# Editing an antibody Fv against a peptidoglycan-binding domain

The target is a peptidoglycan-binding domain-containing protein from Streptosporangiaceae: MKAGAPRPGGGTSPATGGQVPAFPGRLLKYPPITRGDDVRRWQKQAKALGYQLNVDGAYGPASRAVCRKIQRAAGLGDDGIVGKLTWRATFAAKPK

The starting Fv, numbered sequentially along each chain, is: VH: QVQLVQSGAEVRKPGASVKVSCKASGDSFNDYAYSWVRQAPGQGLEWMGGIVPLLNLANYAQAFQGRVTITANESTSTAYMELSSLRSEDTAIYYCARRDLGRREFDYWGAGTLVTVSS VL: DIQMTQSPSTLSASIGDRVTITCRASEGIDNYLAWYQQKPGKAPKLLIYKASSLQSGAPSRFSGSGSGTDFTLTISSLQPDDFATYYCQQGYGLSWTFGGGTKLEIK

This is the structural model for those sequences.
């Protein structure tokens, strides 16, 4: 794990994990509402994938519902909690 | 009815690449995910990887990471698997298999594509 | 990747026998396990999903049990159509695996 180092800039590659941001080290979940820039980053990616979701930095019921959709599509358990595997799947997915 | 129609048999030399296609029909392409599973002669089934076209998300088995690329074309309802740096042990039947989103099992399979790698 | 150890690799049995095939995961996979039947020259066919749910159209003599790491497929009374190779498959996480297979032969 490289603290503080940015990922290398390069051409976009297929969903291989090469552009996946580091997992923030905490679960994003509701309840209670998880707040922060890591939530905002996750929300921004989910919206880019085409999900209806406000990018407000607050992981609430709408965030949980979108998380479960992504989890089901990726073949993960759909507990609505963004852990390491859900984070990887969300950022390895590509907007069309 | 649901069908997965795969491209025809291929013969390649070691070091080459091969790309196999799987055209899906009978259902909406984006409601499903597609995997590639191979079987060498007399051997068992080996999951290579899969794609979720809705998310443009591909995942690969560790053994194939770096050699396999799985893609999908939504407009033609077709999934693809490309395997590079072929070796003789890559001689196998390559199946495509479909799962519902939210499921973990493959309920529909193609008939398979034989890829023969020989010098 | 999670390894799936399937046993036995070959099993000889007679029509009417009760047959049990086992599969063990290298780590816990909850109930995310499927069983497939494959006949020579054919693609695999789904029999059991979620460890114990019978696929629509599969004969009721097939049943599955287990959770966590240890799973079984049982055929209650073997029929001629059941001579085939059987595979387990785990669907836990993002990387999936099959067991090595069990070839069921007529005795």
């Amino acid at each position: 794990m490289k603290a503080g180092a940015p990922r290398p800039g390069g051409g976009t590659s297929p969903a291989t994990g090469g552009q996946v941001p580091a997992f923030p080290g905490r679960l994003l979940k509701y309840p209670p509402i998880t707040r922060g820039d890591d939530v905002r980053r996750w929300q921004k990616q989910a919206k880019a994938l085409g999900y209806q979701l406000n990018v407000d930095g607050a992981y609430g019921p709408a965030s949980r519902a979108v998380c479960r959709k992504i989890q089901r599509a990726a073949g993960l358990g759909d507990d609505g909690i963004v852990g390491k595997l859900t984070w990887r799947a969300t950022f390895a997915a590509k907007p069309k | 009815q649901v069908q997965l129609v795969q491209s025809g048999a291929e013969v390649r030399k070691p070091g080459a690449s091969v790309k196999v296609s799987c055209k899906a029909s009978g259902d909406s392409f984006n409601d499903y995910a597609y995997s590639w599973v191979r079987q060498a002669p007399g051997q068992g089934l080996e999951w290579m990887g899969g794609i979720v076209p809705l998310l443009n998300l591909a995942n690969y088995a560790q053994a194939f990471q770096g050699r396999v690329t799985i893609t999908a074309n939504e407009s033609t309802s077709t999934a693809y698997m490309e395997l590079s740096s072929l070796r003789s042990e890559d001689t196998a039947i390559y199946y495509c298999a479909r799962r519902d989103l939210g499921r973990r099992e493959f309920d529909y399979w193609g008939a398979g594509t034989l890829v023969t790698v020989s010098s | 990747d999670i390894q799936m150890t399937q046993s036995p690799s070959t099993l000889s049995a007679s029509i009417g026998d009760r047959v049990t095939i086992t599969c063990r995961a290298s780590e816990g996979i909850d109930n995310y396990l499927a069983w497939y039947q494959q006949k020579p020259g054919k693609a695999p066919k789904l029999l059991i999903y979620k460890a114990s749910s019978l696929q629509s159209g599969a004969p009721s003599r097939f049943s599955g049990s287990g959770s966590g790491t240890d799973f079984t497929l049982t055929i209650s009374s073997l029929q001629p159509d059941d001579f085939a190779t059987y595979y387990c498959q785990q669907g836990y996480g993002l990387s999936w695996t099959f067991g090595g297979g069990t070839k069921l032969e007529i005795k």

All structures and binding outcomes here are computed predictions, not laboratory measurements.

## 1. Light p.Trp96Gly

Light Trp96, in CDR-L3, only grazes target Gly75. Is the p.Trp96Gly design predicted to bind worse than its parent, the best design so far?

Yes, far worse, so the parent stays. No reliable pose emerges. Despite its marginal contact, the large ring may support neighbouring loops in a way glycine cannot.

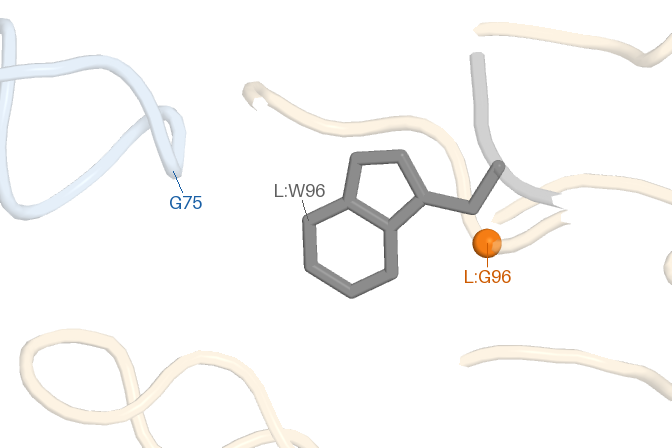
Light p.Trp96Gly is overlaid on the parent's pose near target Gly75, with the old side chain gray, the new residue orange and the target blue. In every panel, a dashed line is a polar contact in that particular model; a bond that most other predictions lack is treated as absent in the text.

## 2. Heavy p.Arg99Tyr

Heavy Arg99, in CDR-H3, hydrogen-bonds to the backbone of target Ala73. Can you order p.Arg99Tyr without worrying about losing binding?

No, predicted binding drops sharply, and the Fv cannot be placed with confidence. Tyrosine probably cannot reproduce arginine's flexible reach to the target backbone.

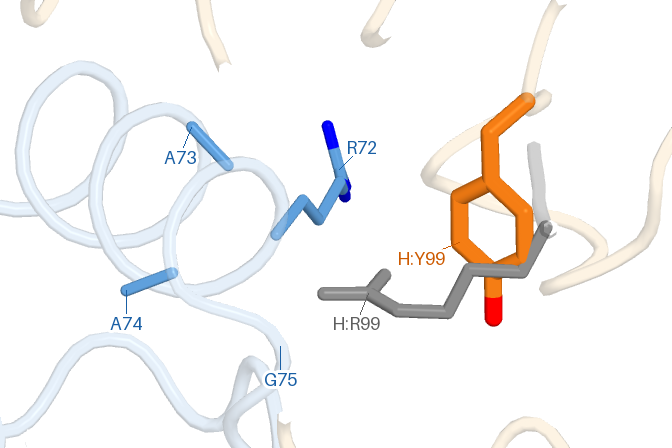
Heavy p.Arg99Tyr is shown with target Arg72, Ala73, Ala74 and Gly75.

## 3. Heavy p.Leu54Gln and p.Arg104Ser

Heavy Leu54, in CDR-H2, hydrogen-bonds through its backbone to target Lys96. Heavy Arg104, in CDR-H3, bonds to the backbone of target Gly75 and Leu76 and rests against that leucine. Would you tag p.Leu54Gln with p.Arg104Ser as better, worse or a tie?

Much worse in the prediction, with no dependable pose. Serine's short reach is a plausible cause, but the two edits cannot be judged separately.

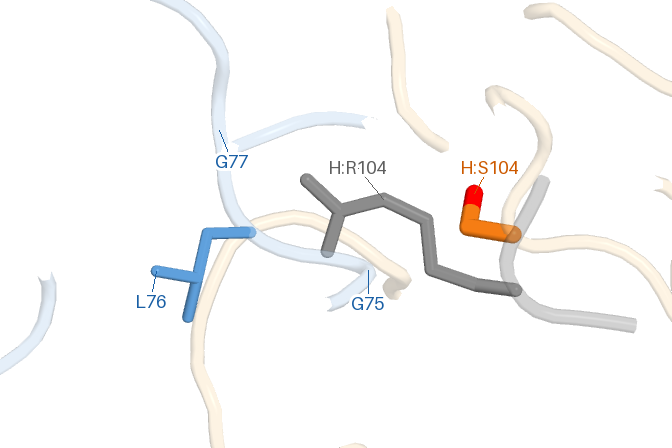
Heavy p.Arg104Ser is shown with target Gly75, Leu76 and Gly77.

## 4. Heavy p.Asn56Arg

Heavy Asn56, in CDR-H2, lies against target Lys94. In what direction, if any, would p.Asn56Arg move binding?

Upward, as modelled, and this design becomes the parent. Arg56 touches both target Lys94 and Lys96, while the pose shifts and heavy Pro53 loses its backbone hydrogen bond to target Lys96. Since arginine and lysine are both positive, the benefit may come from the longer side chain's packing.

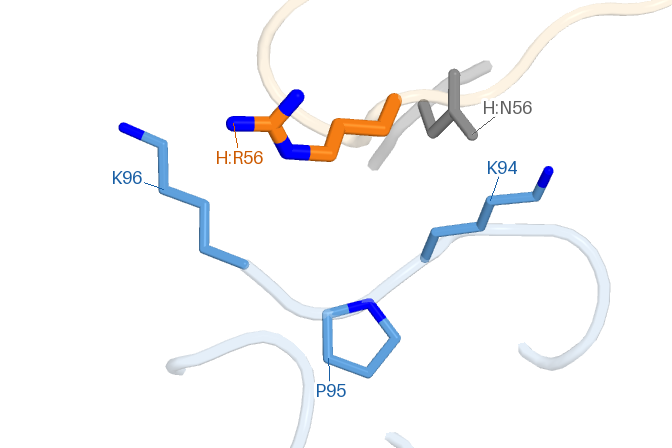
Heavy p.Asn56Arg appears beside target Lys94, Pro95 and Lys96.

## 5. Heavy p.Leu101Ile

Heavy Leu101, in CDR-H3, sits against target Ala73. Is the p.Leu101Ile design worse at binding than the parent?

No, they are predicted to be comparable, and the parent stays. The pose shifts, but Ile101 still meets target Ala73, whose small methyl group seems to suit either hydrophobic isomer.

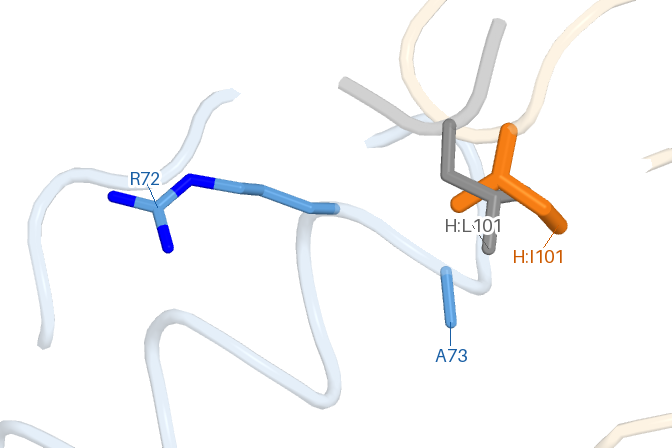
Heavy p.Leu101Ile appears beside target Arg72 and Ala73.

## 6. Heavy p.Val52Thr

Heavy Val52, in CDR-H2, also contacts target Ala73. Can you order p.Val52Thr without risking binding?

Yes, binding is expected to hold steady, though the edit is not kept. In a shifted pose, Thr52 preserves the contact and adds a hydrogen bond to that alanine's backbone. The bond may only repay the cost of taking a hydroxyl out of water.

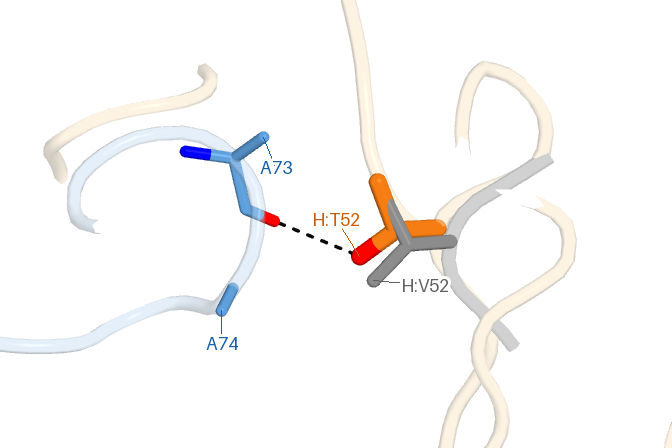
Heavy p.Val52Thr is drawn with target Ala73 and Ala74.

## 7. Heavy p.Arg103Asn

Heavy Arg103, in CDR-H3, just brushes target Gly75. Is p.Arg103Asn better, worse or a tie?

A predicted tie, which leaves the parent in place. The pose moves and Asn103 has no consistent target contact, suggesting that the arginine contributes little.

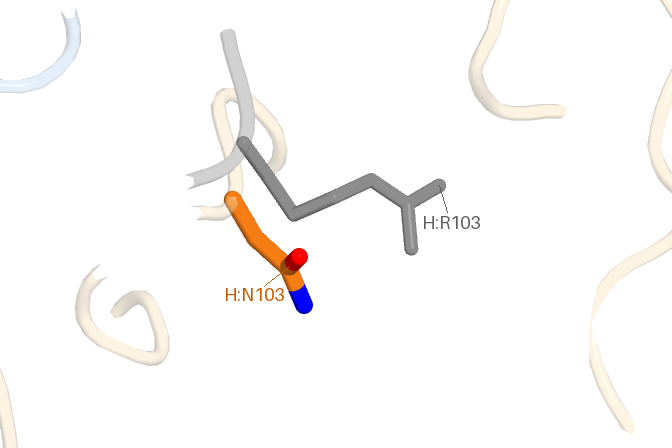
Heavy p.Arg103Asn is shown with no target residue near enough to draw.

## 8. Light p.Trp96Arg

Light Trp96 still makes only glancing contact with target Gly75. Which way, if at all, would p.Trp96Arg move binding?

Upward, by prediction, and the edit is carried forward. As the pose adjusts, light Arg96 hydrogen-bonds to the backbone of target Gly75, and heavy Arg104 gives up its own bond there. A long, flexible hydrogen-bond donor seems to suit this exposed stretch of backbone.

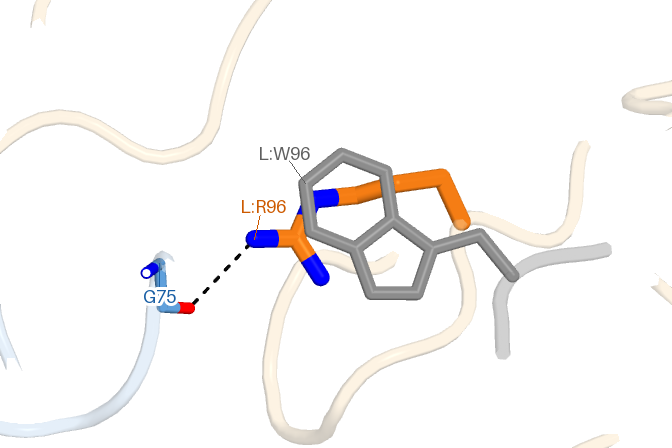
Light p.Trp96Arg is drawn with target Gly75.

## 9. Light p.Gly93Val

Light Gly93, in CDR-L3, skims target Gly75, Leu76 and Leu85. Does the p.Gly93Val design bind worse than the parent?

Yes, it is predicted to be worse. The Fv shifts, leaving Val93 grazing target Arg7. Heavy Trp47 and Ala58 pick up target Thr12 and Ala15, respectively, while heavy Leu57 trades target Ala89 and Ala93 for Ala74. Heavy Arg99 loses a hydrogen bond that it makes in the parent to the backbone of target Ala74. There may be too little room for a branched side chain.

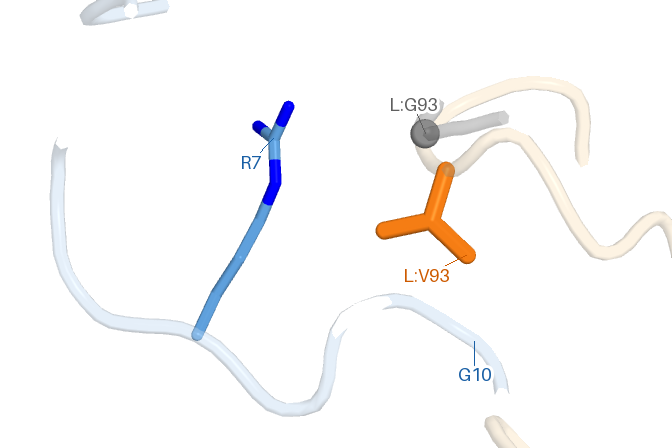
Light p.Gly93Val is shown near target Arg7 and Gly10, with the parent overlaid on the new pose.

## 10. Light p.Gly93Asp

The parent retains light Gly93 at the edge of target Gly75, Leu76 and Leu85. Can you order p.Gly93Asp and expect to keep binding?

No, computed binding drops. Asp93 finds no stable partner, the pose shifts, and heavy Arg99 again loses its bond to target Ala74. A charge fits poorly beside leucines, but valine's result suggests a broader need for glycine's small size or flexibility.

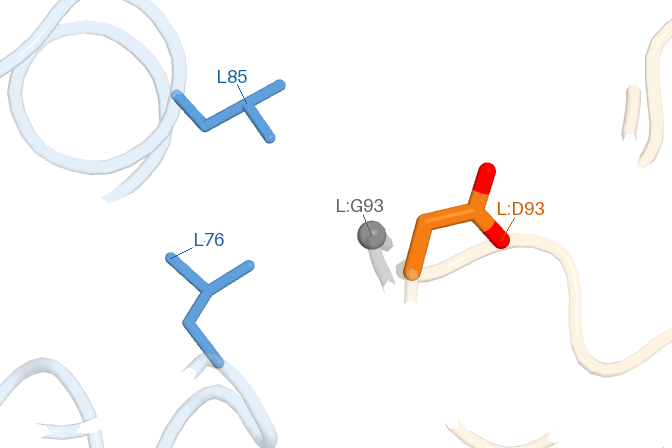
Light p.Gly93Asp appears beside target Leu76 and Leu85.

## 11. Light p.Arg96Leu

Light Arg96 hydrogen-bonds to the backbone of target Gly75. Which tag fits p.Arg96Leu: better, worse or tie?

Worse, as modelled. Leu96 makes no lasting target contact, although heavy Arg104 recovers its bond to target Gly75. Leucine probably lacks the reach and polarity that this site favors.

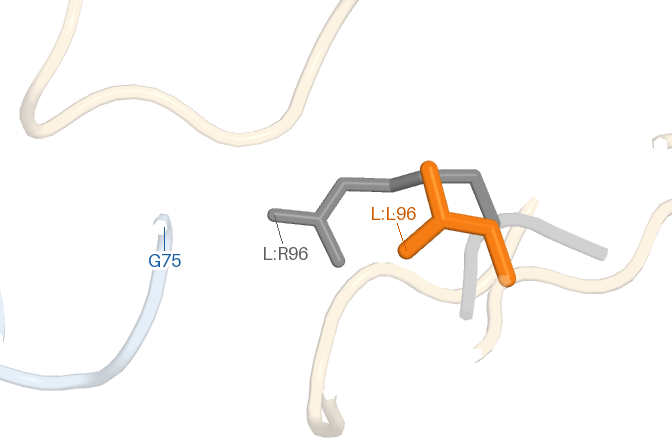
Light p.Arg96Leu is shown with target Gly75.

## 12. Heavy p.Arg103Gln

Heavy Arg103 scarcely reaches target Gly75. In what direction, if any, would p.Arg103Gln take binding?

Neither; predicted binding stays put, and so does the parent. Gln103 keeps the faint contact in a shifted pose. As with asparagine, removing the charge here appears to cost little.

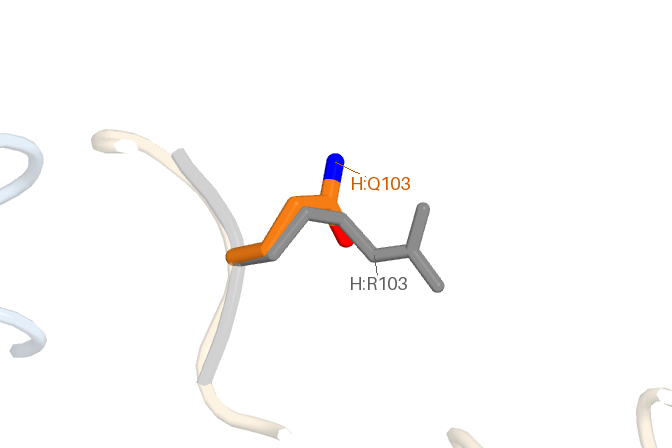
Heavy p.Arg103Gln is shown with the parent overlaid on the new pose and no target residue close enough to draw.

## 13. Heavy p.Arg56Asp

Heavy Arg56 lies along target Lys94 and Lys96. Is the p.Arg56Asp design a weaker binder than the parent?

Yes, far weaker in the prediction. The Fv adopts a different pose, where Asp56 contacts target Arg7 and forms a salt bridge with it. An acid looks attractive beside two lysines, but aspartate may be too short to replace arginine's packing.

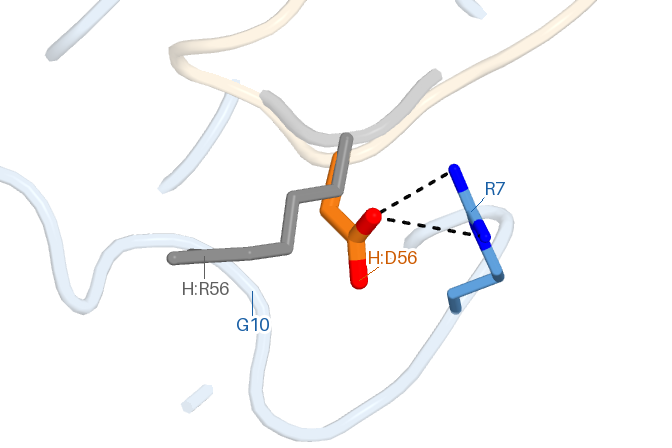
Heavy p.Arg56Asp is shown near target Arg7 and Gly10, with the parent overlaid on the new pose.

## 14. Heavy p.Leu101Ile and light p.Gly91Ser

Heavy Leu101 rests on target Ala73, and light Gly91, in CDR-L3, grazes target Gly75. Can you order p.Leu101Ile with p.Gly91Ser without fear of losing binding?

Yes, binding is predicted to improve, and both edits join the parent. Heavy Ile101 now meets target Arg72 as well as Ala73. Light Ser91 still only grazes target Gly75, and light Arg96 loses its hydrogen bond there. Isoleucine alone ties on an earlier parent and serine is never tested alone, so the gain could come from either edit or their combination.

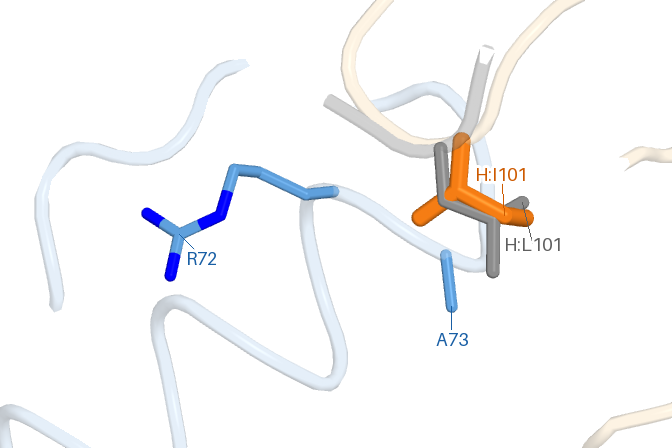
Heavy p.Leu101Ile is drawn with target Arg72 and Ala73.

## 15. Light p.Arg96Tyr

Light Arg96 now just brushes target Gly75. Would you call p.Arg96Tyr better, worse or a tie?

Worse, by prediction. Tyr96 keeps the faint contact and heavy Leu57 gains target Ala74, but heavy Arg99 loses its bond to that alanine and heavy Ile101 leaves target Arg72. Even without its own hydrogen bond, light Arg96 may help position CDR-H3.

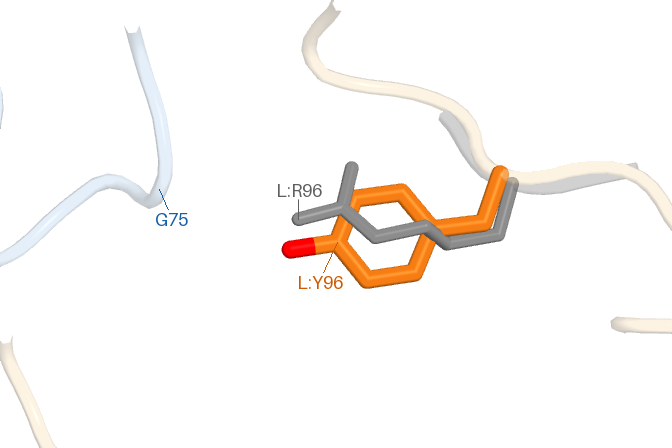
Light p.Arg96Tyr appears beside target Gly75.

## 16. Heavy p.Gly102Tyr and p.Arg104Leu

In CDR-H3, heavy Gly102 shares a backbone-to-backbone hydrogen bond with target Arg72, and heavy Arg104 leans on target Leu76. Which way, if any, would p.Gly102Tyr with p.Arg104Leu move binding?

Downward, as computed. Tyr102 contacts target Arg72 without the bond, and Leu104 covers target Gly75 and Leu76. The shifted pose adds contacts from heavy Leu55, heavy Arg99 and light Tyr32, but separates heavy Ile101 from target Arg72. The extra packing may not repay the lost backbone bond, though neither edit is isolated.

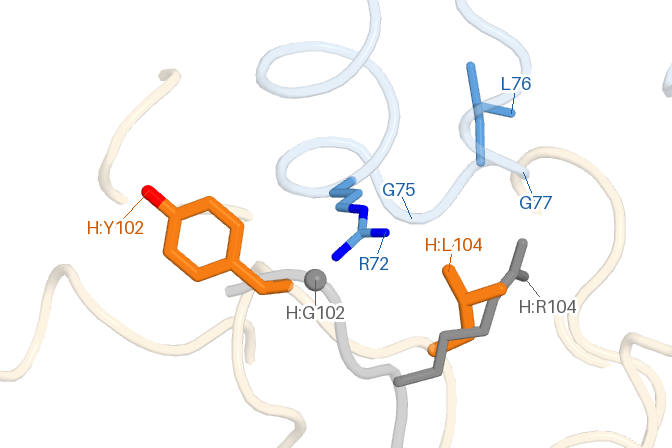
Heavy p.Gly102Tyr and p.Arg104Leu are shown with target Arg72, Gly75, Leu76 and Gly77.

## 17. Light p.Gly93Pro

Light Gly93 remains in faint contact with target Gly75, Leu76 and Leu85. Is the p.Gly93Pro design worse at binding than the parent?

Yes, it is modelled as much worse. Pro93 settles against target Leu85, and the shifted pose brings heavy Leu55 to target Ala93. Heavy Arg104 swaps packing against target Leu76 for a bond to Gly75, while heavy Arg99 loses its bond to target Ala74 and heavy Ile101 leaves target Arg72. Proline's rigid ring probably reshapes a loop that fits best with glycine.

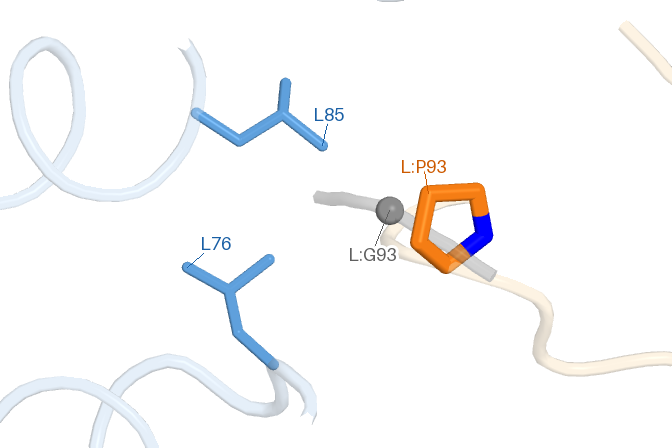
Light p.Gly93Pro is drawn with target Leu76 and Leu85.

## 18. Heavy p.Leu55Phe and p.Gly102Asp

Heavy Leu55, in CDR-H2, nestles against target Tyr51, Ala73 and Ala74 and bonds backbone to backbone with target Lys94. Heavy Gly102 makes the same kind of bond with target Arg72. Can you order p.Leu55Phe with p.Gly102Asp without worrying about binding?

No, predicted binding falls steeply, and no trustworthy pose remains to explain why. Phenylalanine may crowd its site, or aspartate may disturb CDR-H3.

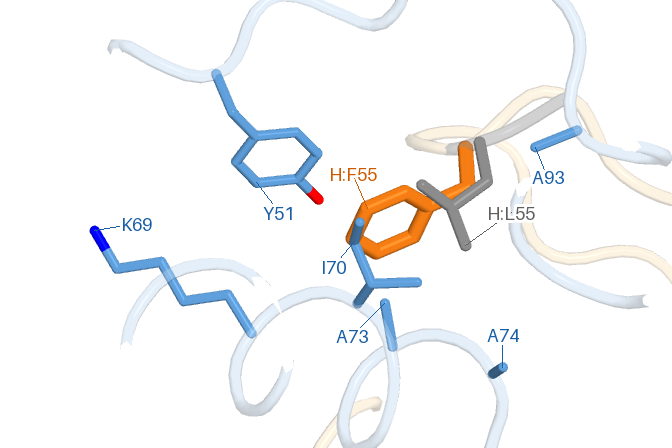
Heavy p.Leu55Phe is overlaid on the parent's pose among target Tyr51, Lys69, Ile70, Ala73, Ala74 and Ala93.

## What the predictions favor for this target

The best overall is design 14, predicted to bind far better than the starting Fv, with a confidently modelled interface. It carries heavy p.Asn56Arg and p.Leu101Ile together with light p.Gly91Ser and p.Trp96Arg.

Its sequence is: VH: QVQLVQSGAEVRKPGASVKVSCKASGDSFNDYAYSWVRQAPGQGLEWMGGIVPLLRLANYAQAFQGRVTITANESTSTAYMELSSLRSEDTAIYYCARRDIGRREFDYWGAGTLVTVSS VL: DIQMTQSPSTLSASIGDRVTITCRASEGIDNYLAWYQQKPGKAPKLLIYKASSLQSGAPSRFSGSGSGTDFTLTISSLQPDDFATYYCQQSYGLSRTFGGGTKLEIK

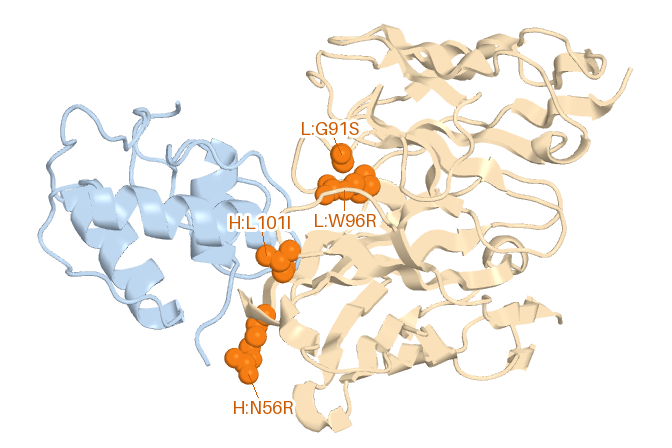
The final complex shows the target in pale blue and the Fv in pale orange, with side chains that differ from the start as orange spheres.

The predictions favor a binder that hydrogen-bonds to the target backbone from Arg72 to Ala74, using a long donor at heavy Arg99 and the backbone of heavy Gly102. Aliphatic side chains surround these bonds. Heavy Val52, Leu55 and Ile101 cover target Ala73, heavy Leu57 covers target Ala89, Ala92 and Ala93, and light Leu94 meets target Leu76, Arg88 and Ala89. Heavy Arg104 also rests on target Leu76. Several of these roles are inferred from contacts, without a single edit to test them.

Among the residues tried, arginine is favored at heavy 56, alongside target Lys94 and Lys96, and at light 96, near target Gly75. Light 93 does best as glycine. Heavy 52 tolerates threonine, and heavy 103 accepts neutral amides.

The predictions argue against tyrosine at heavy 99, aspartate at heavy 56, and glycine, leucine or aromatic rings at light 96. Replacing heavy Gly102 or Arg104 also looks risky, though that evidence comes only from paired edits. New contacts appear to help little when they displace the backbone hydrogen bonds at the centre of the site.